The site on GrdX, a protein from Bacillota, posed a problem of mixed chemistry. Hydrophobic side chains lay along a helix beside charged ones, flanked by loops with exposed backbone groups. A binder had to cover the greasy surface while compensating the polar groups for any water it displaced.

Target sequence: MWTVITNNSYVYEKFKDDLNVVYLDDGSYMEVLYKVRDKVHEGFKLLTHPLAGSIKPNQTPYRSVVLQEQKQGLDFYSLQLVENSISSAEKFLKMKALPKWSDKTLGDFKTIDLSLVSGAVANKFINKIQIY

Starting minibinder, 92 residues: EEEEEEEEEEEEEEEEERELMQLIMYLFSEFRYLLKQFEASGGANFSAYLNQLKDLAELALKLERNRGPNPAALELYKELKRAYEEFRRRYR

Computed backbone of the complex, before any changes:
């Protein structure tokens, strides 16, 4: 069963009945990444990149990450990927805090994040392919 | 007082333009990432990637429609749409 860790209410509402959603209400972008790291240490494998395709992880306040529980212990590739993602995100957020976005734009960031995670779930579900 | 109101409207328009540009650039970055993932997979799951790229392109159009025309954002949207159509044709 797949797990989604998210601070995005749109993702929670869409998937709460279909997937194991860990919803961090009012959680920060970094809190999502820290929770993802915790899950990787618990034996979960990343199915999506923690930063997705973001070169600059200090723009959107929303992040959703898909994982799958494994019975084969710690997945070192997932651990390396999430640690690098955390390091990168911490670096950019120290350089420049998230902008104060309008409510309209916050909603648009939620919609984009929802589209990204929805597409990844559909891709993985249909074809059962691991993305690393 | 009237000049102050005009300056506030200009600042709001500049901020809205900046926000739209950042949203479109975000979509473009994610679009290019999906293309890279598809190519790295050796062309696997073409239909799923096509749908994902289509959804991002349609989101860019929706953002422009909802926020009104913006020439700089329109050029980024056109570039994203051309990339989607090129992908669709190349990997039929």
């Amino acid at each position: 069963m797949w797990t989604v860790i998210t601070n995005n209410s749109y993702v929670y509402e869409k998937f709460k009945d279909d997937l194991n959603v860990v919803y961090l209400d009012d959680g920060s972008y970094m809190e999502v990444l820290y929770k993802v790291r915790d899950k990787v240490h618990e034996g979960f494998k990343l199915l999506t990149h923690p930063l997705a395709g973001s070169i600059k992880p200090n723009q959107t306040p929303y992040r959703s990450v898909v994982l799958q529980e494994q019975k084969q212990g710690l997945d070192f590739y997932s651990l390396q990927l999430v640690e690098n993602s955390i390091s990168s995100a911490e670096k950019f957020l120290k350089m420049k805090a998230l902008p104060k976005w309008s409510d309209k734009t916050l909603g648009d960031f939620k919609t984009i994040d929802l589209s990204l995670v929805s597409g990844a779930v559909a891709n993985k579900f249909i074809n059962k392919i691991q993305i690393y | 007082e009237e000049e102050e109101e005009e300056e506030e409207e200009e600042e709001e328009e500049e901020e809205e333009e900046r926000e739209l540009m950042q949203l479109i650039m975000y979509l473009f970055s994610e679009f290019r990432y999906l293309l890279k993932q598809f190519e790295a997979s050796g062309g696997a799951n073409f239909s799923a990637y096509l749908n994902q790229l289509k959804d991002l392109a349609e989101l860019a159009l929706k953002l422009e429609r909802n926020r009104g025309p913006n020439p700089a954002a329109l050029e980024l949207y056109k570039e994203l749409k051309r990339a989607y159509e090129e992908f669709r044709r190349r990997y039929r």

All structures and outcomes here came from comparing computed models, not from measurement. The binder met the site with two helices, the first including Glu19 to Tyr33 and the second Ala48 to Asn66, and with loop residues Asn45 and Arg67. Each trial made replacements in the baseline, the best binder up to that point. Contact partners named below are always target residues.

Trial 1 changed tyrosine 33 to tryptophan, asparagine 66 to tyrosine and arginine 67 to threonine. The tyrosine had covered target Ala52 and Gly53, the asparagine's backbone had hydrogen-bonded to Lys104, and the arginine had formed a salt bridge with Asp108. In predicted binding, this was a large step backward from the baseline. No reliable complex emerged, so contacts could not explain why.

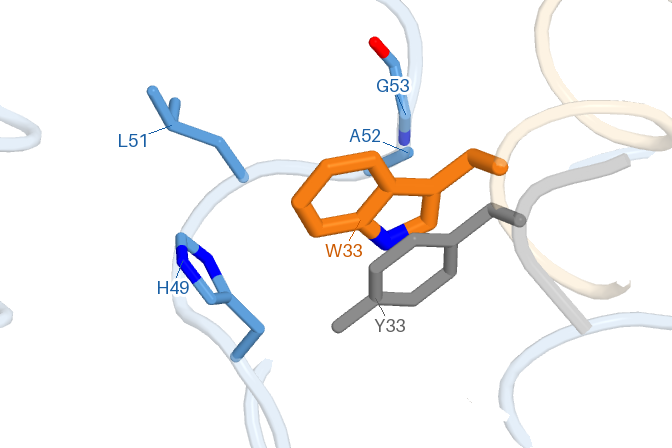
Tyrosine 33 to tryptophan near target Ala52 and Gly53, with the old side chain gray, the new one orange and target residues blue. In every panel, a dashed line is a polar contact in that particular model; the description keeps to bonds found in a majority of the models.

Trial 2 changed glutamate 19 to glycine, glutamate 30 to valine and alanine 48 to threonine. Binder Glu19 had hydrogen-bonded to Ser102 and Thr105, Glu30 had bonded to Gly53 and Ser54, and Ala48 had touched Asn123. The computed comparison strongly favored the baseline. The binder shifted, with glycine only grazing Trp101 and valine meeting Ile55, Ile112 and Leu116. That hydrophobic contact probably could not repay the loss of two polar anchors.

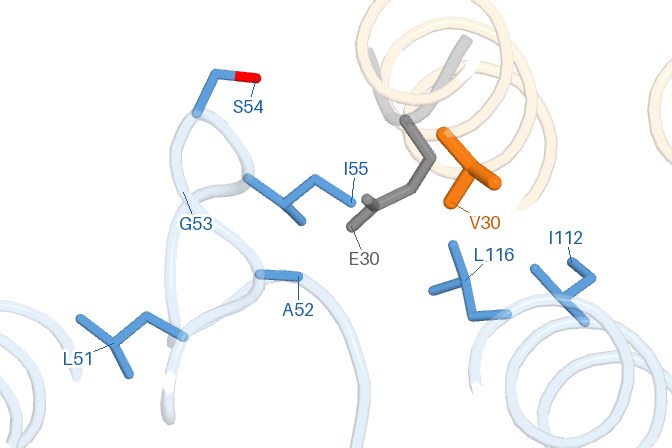
Glutamate 30 to valine near target Gly53, Ser54, Ile55 and Leu116.

Trial 3 changed glutamate 19 to lysine, tyrosine 49 to proline and leucine 63 to isoleucine. The originals had, respectively, bonded to Ser102 and Thr105, brushed Asn123 and rested against Asp108. The variant was predicted to bind far less tightly, and its placement was uncertain. Lysine cannot accept hydrogen bonds as glutamate does, and proline may have disturbed the second helix.

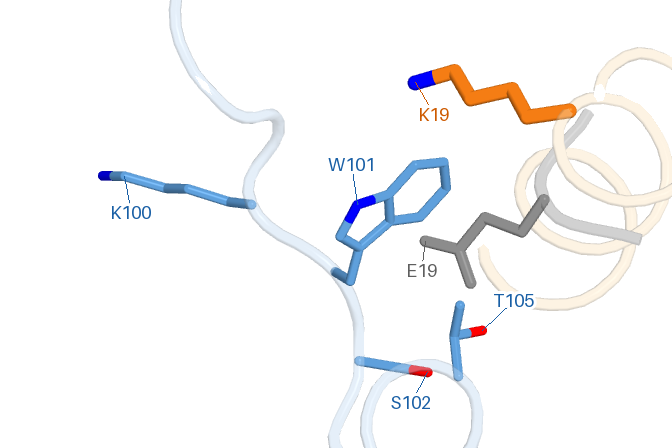
Glutamate 19 to lysine near target Trp101, Ser102 and Thr105.

Trial 4 changed glutamate 30 to lysine, leucine 56 to methionine and leucine 63 to asparagine. The glutamate had held the target's Gly53 loop, while the leucines had touched Leu116 and Asp108. These replacements were expected to lower affinity sharply. No dependable arrangement was found, perhaps because a positive charge fitted poorly where a carboxylate had been.

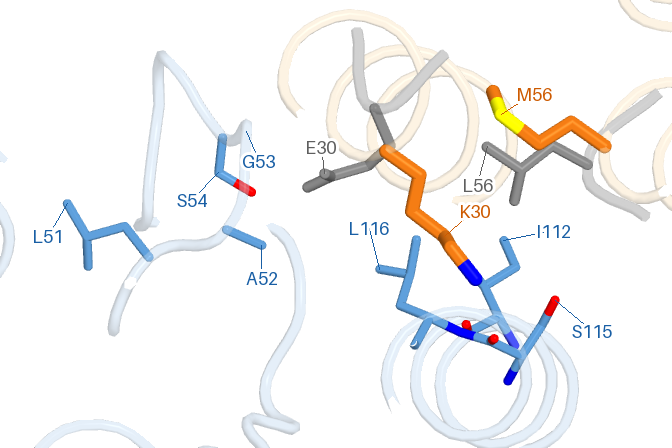
Glutamate 30 to lysine and leucine 56 to methionine, overlaid on the earlier pose near target Gly53 and Leu116.

Trial 5 changed glutamate 16 to glutamine, leucine 61 to glutamate and arginine 67 to tyrosine. Only the arginine had made steady contact, bonding to Thr105 and Asp108 while lying near the like-charged Lys104. Modelled binding improved, and the variant became the baseline. Tyrosine lay against Lys104 and Asp108 and hydrogen-bonded to Thr105 and Asp108. The glutamine grazed Lys104, and position 61 stayed clear. Keeping polar contacts without the repulsion plausibly helped, although the tyrosine was not tested alone.

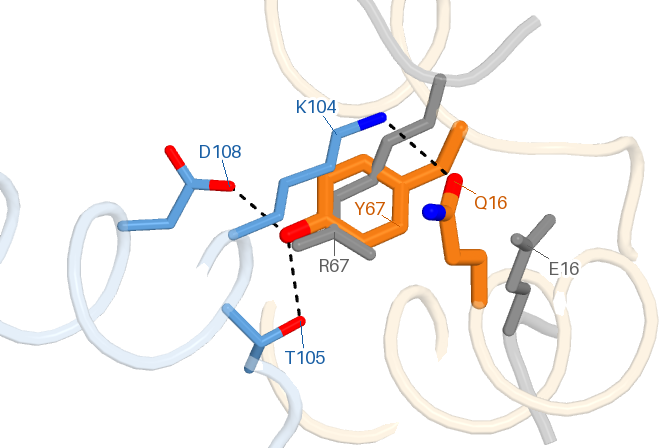
Arginine 67 to tyrosine and glutamate 16 to glutamine near target Lys104, Thr105 and Asp108.

Trial 6 changed glutamine 22 to alanine, tyrosine 33 to aspartate and glutamine 52 to arginine. The first had touched Trp101, the second had covered Ala52 and Gly53, and the third had hydrogen-bonded to Asn123. For predicted binding, this was a major setback. Alanine still reached Trp101, but aspartate left the loop, and arginine touched Gly119 without bonding to Asn123. The lost aromatic cover and hydrogen bond may both have mattered.

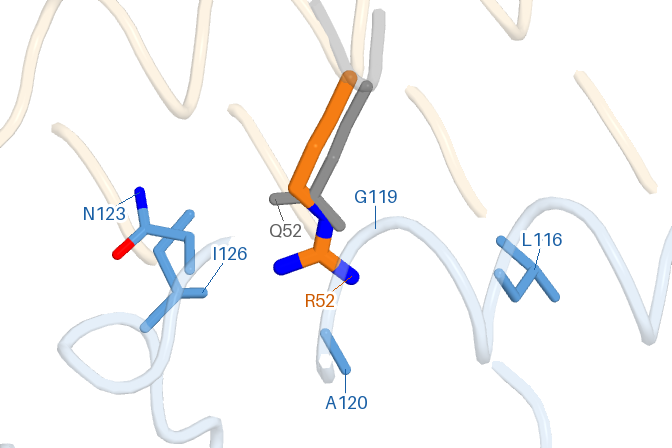
Glutamine 52 to arginine near target Gly119 and Asn123.

Trial 7 changed leucine 56 to valine, leucine 63 to methionine and asparagine 66 to histidine. These second-helix residues had met Leu116, Asp108 and Lys104, respectively. The baseline held a large advantage in computed binding. None of the new residues kept steady contact, and binder Leu59 lost Ile112, suggesting that this stretch of helix had loosened from the target.

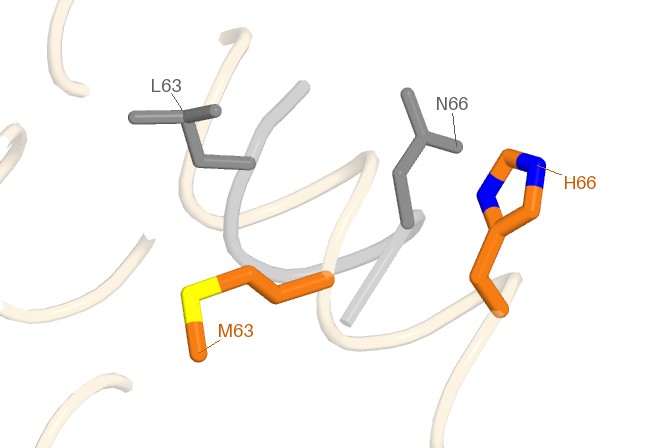
Asparagine 66 to histidine and leucine 63 to methionine, with the old binder overlaid on the new pose.

Trial 8 changed glutamate 15 to arginine, glutamate 19 to lysine and asparagine 45 to aspartate. Binder Glu15 had skimmed the target's Trp101 loop, Glu19 had bonded to Ser102 and Thr105, and Asn45 to Asn123. This variant was predicted to bind much more weakly and could not be placed reliably. Charge reversal at position 19 was again a suspect.

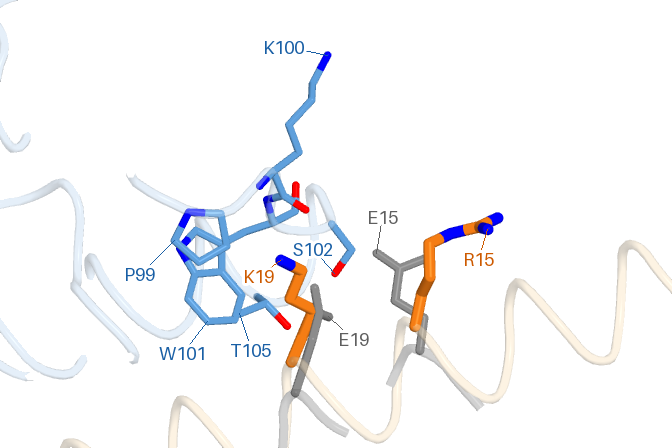
Glutamate 19 to lysine and glutamate 15 to arginine, overlaid on the earlier pose near target Lys100, Trp101 and Ser102.

Trial 9 changed glutamate 19 to asparagine, glutamate 30 to arginine and aspartate 55 to glutamate. The glutamates had bonded at Ser102 and Gly53, while the aspartate had scarcely reached Ser115. Affinity was expected to fall steeply, and no convincing complex formed. Asparagine may have been too short for its site, and arginine too bulky and oppositely charged.

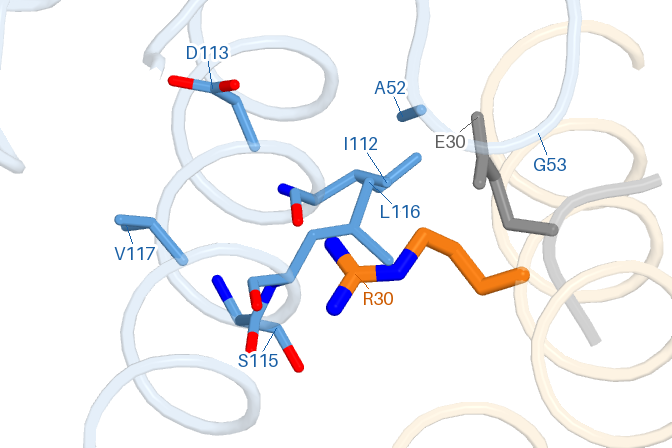
Glutamate 30 to arginine, overlaid on the earlier pose near target Ala52, Gly53 and Leu116.

Trial 10 changed arginine 18 to tyrosine, leucine 27 to isoleucine and leucine 59 to isoleucine. The arginine had lacked a steady partner, and both leucines had touched Ile112. Predicted binding improved, and all three replacements entered the baseline. Tyrosine settled against Trp101, both isoleucines retained Ile112, and binder Ile59 also reached Thr111. Broader packing around intact polar anchors was the likely benefit, though no replacement could be credited separately.

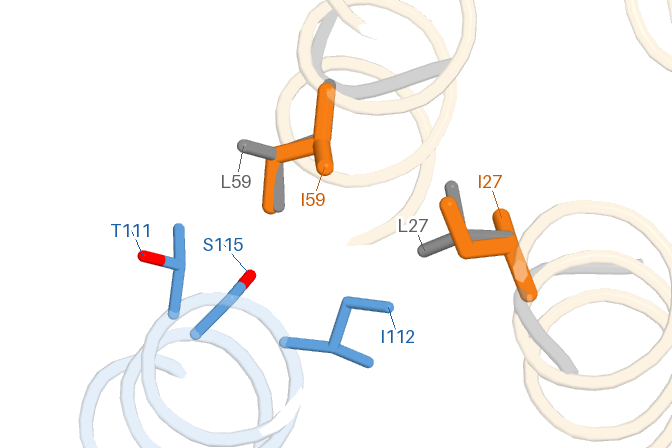
Leucine 59 to isoleucine and leucine 27 to isoleucine near target Thr111, Ile112 and Ser115.

Trial 11 changed tyrosine 26 to phenylalanine, tyrosine 49 to arginine and leucine 63 to alanine. Binder Tyr26 had nestled among Thr60, Phe109 and Ile112, Tyr49 against Ile126, and Leu63 against Asp108. In modelled binding, this was a step backward. Phenylalanine kept the ring's partners, but arginine only brushed Asn123 and alanine made no steady contact. Lost second-helix packing probably outweighed the contacts gained elsewhere.

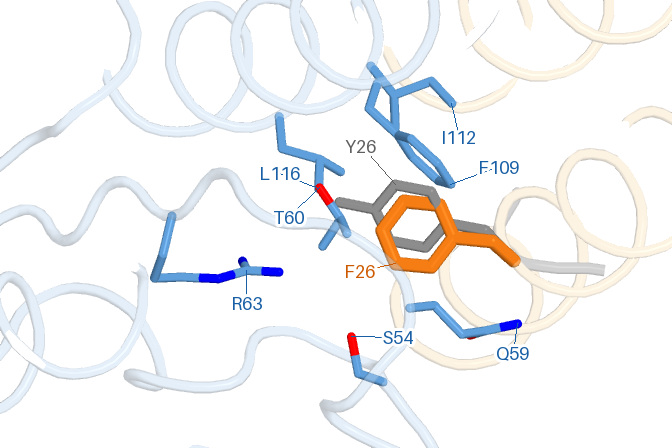
Tyrosine 26 to phenylalanine near target Thr60, Phe109 and Ile112.

Trial 12 changed leucine 23 to methionine, glutamate 30 to aspartate and alanine 40 to arginine. The leucine had touched Thr105, Asp108 and Phe109, the glutamate had bonded to the backbone of Gly53 and Ser54, and the alanine had grazed Gln130. The prediction favored the baseline by a wide margin and left the variant's position unresolved. Since aspartate kept the charge, reach may have mattered at position 30, though the other replacements could also have been responsible.

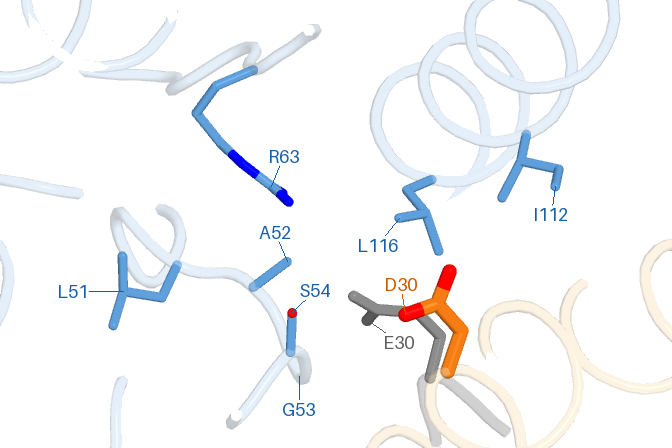
Glutamate 30 to aspartate, overlaid on the earlier pose near target Gly53, Ser54 and Arg63.

Trial 13 changed glutamate 30 to valine, alanine 48 to histidine and tyrosine 67 to glutamine. The originals had engaged the Gly53 loop, Asn123 and the patch around Asp108, respectively. The variant was predicted to bind less tightly. Valine kept only Leu116 and glutamine lost contact, while histidine bonded to the Gly119 backbone and touched Ala122 and Asn123. Those additions may have partly offset the losses.

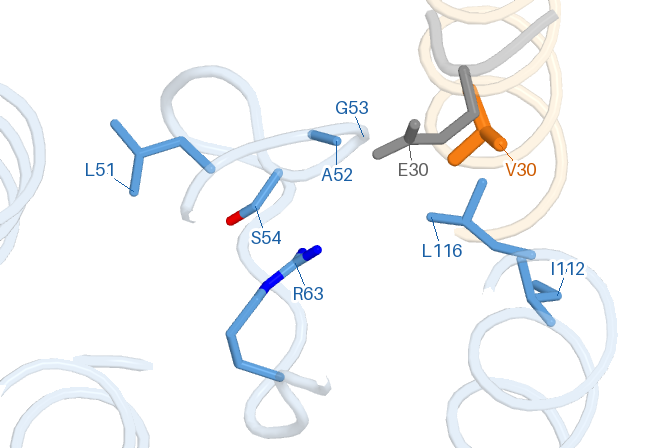
Glutamate 30 to valine near target Gly53, Ser54 and Leu116.

Trial 14 changed glutamate 19 to tyrosine, tyrosine 26 to leucine and isoleucine 27 back to leucine. The glutamate had bonded to Ser102 and Thr105, the tyrosine had lain against Phe109 and its neighbors, and the isoleucine against Ile112. The set was expected to reduce affinity greatly, and it gave no trustworthy complex. Earlier baselines had tolerated leucine at 27, making positions 19 and 26 the likelier causes.

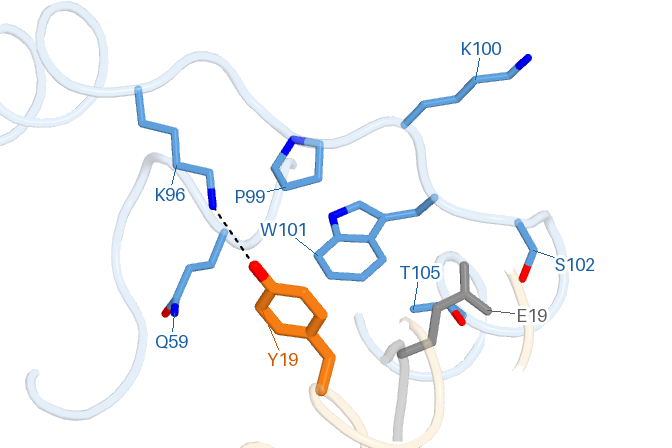
Glutamate 19 to tyrosine near target Trp101, Ser102 and Thr105.

Trial 15 changed glutamine 16 to isoleucine, glutamate 30 to glutamine and tyrosine 67 to isoleucine. The first had grazed Lys104, the second had bonded to Gly53 and Ser54, and the third to Thr105 and Asp108. Computed binding deteriorated severely. Neither isoleucine held contact, the new glutamine bonded to the Ala52 backbone instead, and binder Ser29 lost Gly53. Exchanging an acceptor oxygen for an amide donor may have rearranged the bonding to this loop.

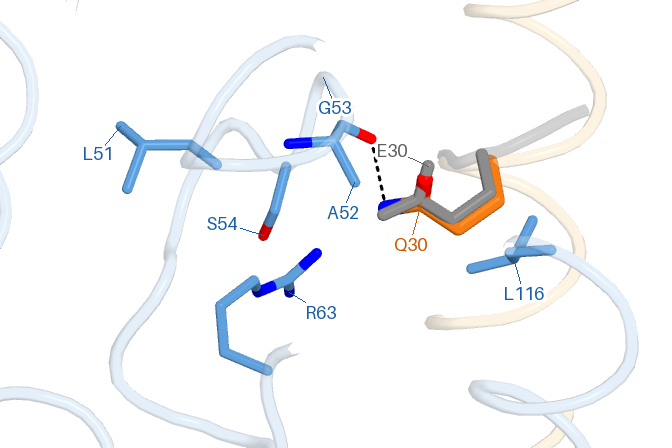
Glutamate 30 to glutamine near target Ala52, Gly53 and Ser54.

Trial 16 changed isoleucine 24 to leucine, glutamine 37 to valine and glutamate 58 to aspartate. Only the glutamine had had a steady partner, the backbone of Lys128. In predicted binding, this was neither a gain nor a loss, and the baseline was retained. None of the new residues engaged the target, while binder Gln52 gained a bond to the Leu116 backbone. The Lys128 bond was apparently dispensable or compensated.

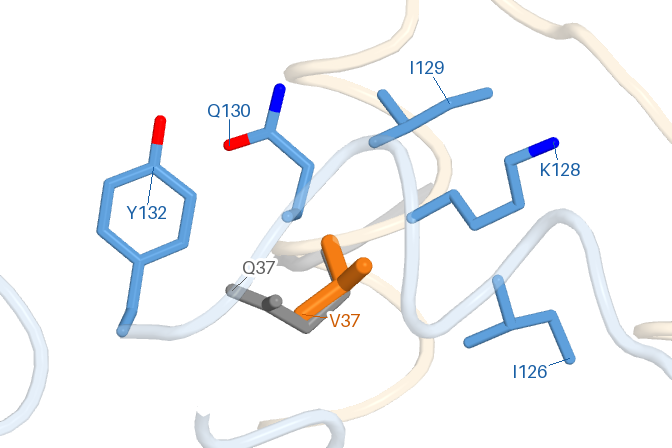
Glutamine 37 to valine near target Ile126, Lys128 and Gln130.

Trial 17 changed tyrosine 26 to phenylalanine, tyrosine 33 to leucine and tyrosine 67 to lysine. These rings had sat at Phe109, the Gly53 loop and Asp108, respectively. The modelled advantage went heavily to the baseline. Phenylalanine kept its packing and added Ala52, but leucine retained only Gly53, lysine disengaged, and binder Ser29 and Glu30 lost bonds to the loop. A looser hold there, and possibly repulsion from target Lys104, could explain the decline.

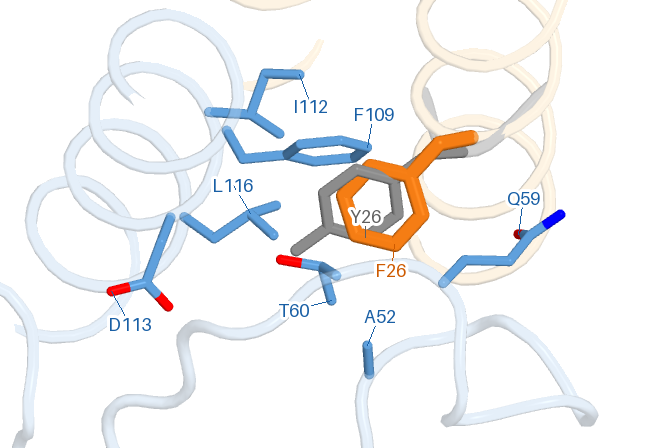
Tyrosine 26 to phenylalanine near target Ala52, Thr60, Phe109 and Ile112.

Trial 18 changed glutamate 19 to tryptophan, isoleucine 27 to asparagine and glutamate 30 to serine. The glutamates had bonded to the Ser102 and Gly53 loops, with the isoleucine covering Ile112 between them. The variant was predicted to bind far less tightly and found no reliable position. It probably suffered from losing both carboxylates and facing a hydrophobic patch with a polar amide.

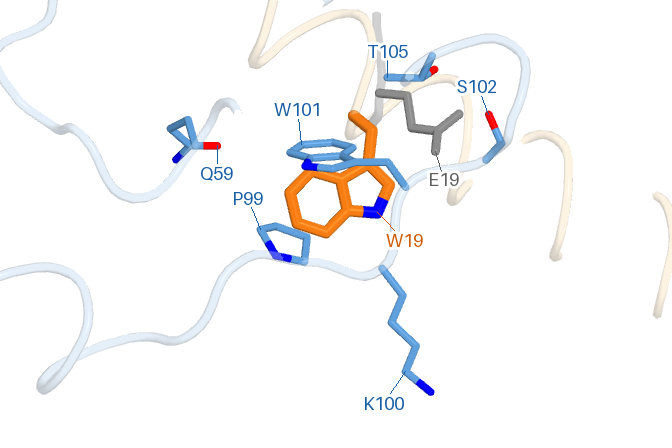
Glutamate 19 to tryptophan, overlaid on the earlier pose near target Trp101, Ser102 and Thr105.

Trial 19 changed glutamine 52 to isoleucine, leucine 56 to methionine and leucine 63 to asparagine. Their partners had been Gly119, Leu116 and Asp108, respectively. A large drop in affinity was expected. Isoleucine and methionine kept those partners, but asparagine only skimmed Lys104 and Asp108, and binder Asn66 lost its backbone bond. Weaker seating of the second helix's end may have outweighed new contacts from binder Tyr18 to Lys96 and Pro99.

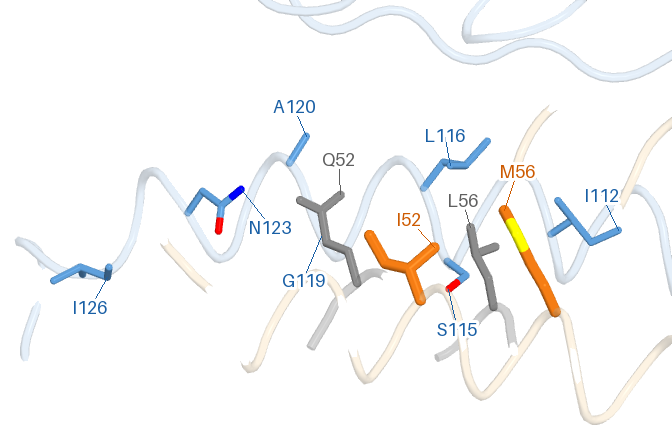
Glutamine 52 to isoleucine and leucine 56 to methionine near target Ser115, Leu116 and Gly119.

The best design overall came from trial 10 and was predicted to bind better than the start. It carried glutamate 16 to glutamine, leucine 61 to glutamate and arginine 67 to tyrosine from trial 5, together with arginine 18 to tyrosine, leucine 27 to isoleucine and leucine 59 to isoleucine. Its interface was modelled with confidence.

Final sequence: EEEEEEEEEEEEEEEQEYELMQLIMYIFSEFRYLLKQFEASGGANFSAYLNQLKDLAEIAEKLERNYGPNPAALELYKELKRAYEEFRRRYR

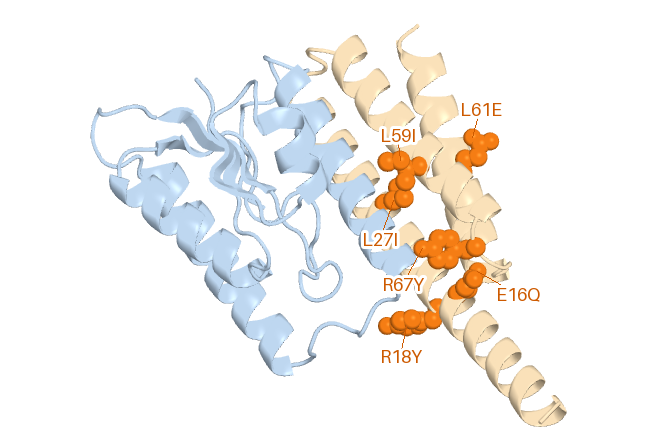
The final complex, with the target pale blue, the binder pale orange and side chains that differ from the start as orange spheres.

Because replacements always came in groups, preferences at single positions remained inferences. The predictions favored two glutamate anchors on the binder's first helix: Glu19 for target Ser102 and Thr105, and Glu30 for the backbone of Gly53 and Ser54. Around them they favored aromatic rings, at position 18 against Trp101, at 26 against Phe109 and at 33 over Ala52 and Gly53. Branched hydrophobic side chains at binder positions 23, 27, 56, 59 and 63 covered the target helix from Thr105 to Leu116. At position 67, a neutral tyrosine able both to pack and to hydrogen-bond suited the patch around Lys104 and Asp108.

The predictions disfavored every variant that replaced either glutamate anchor, even with aspartate or glutamine at position 30, and every variant that gave up binder Tyr26, Tyr33, Leu56, Leu63 or Tyr67. They also argued against positive charge beside target Lys104. The designs they favored added packing while keeping both polar anchors in place.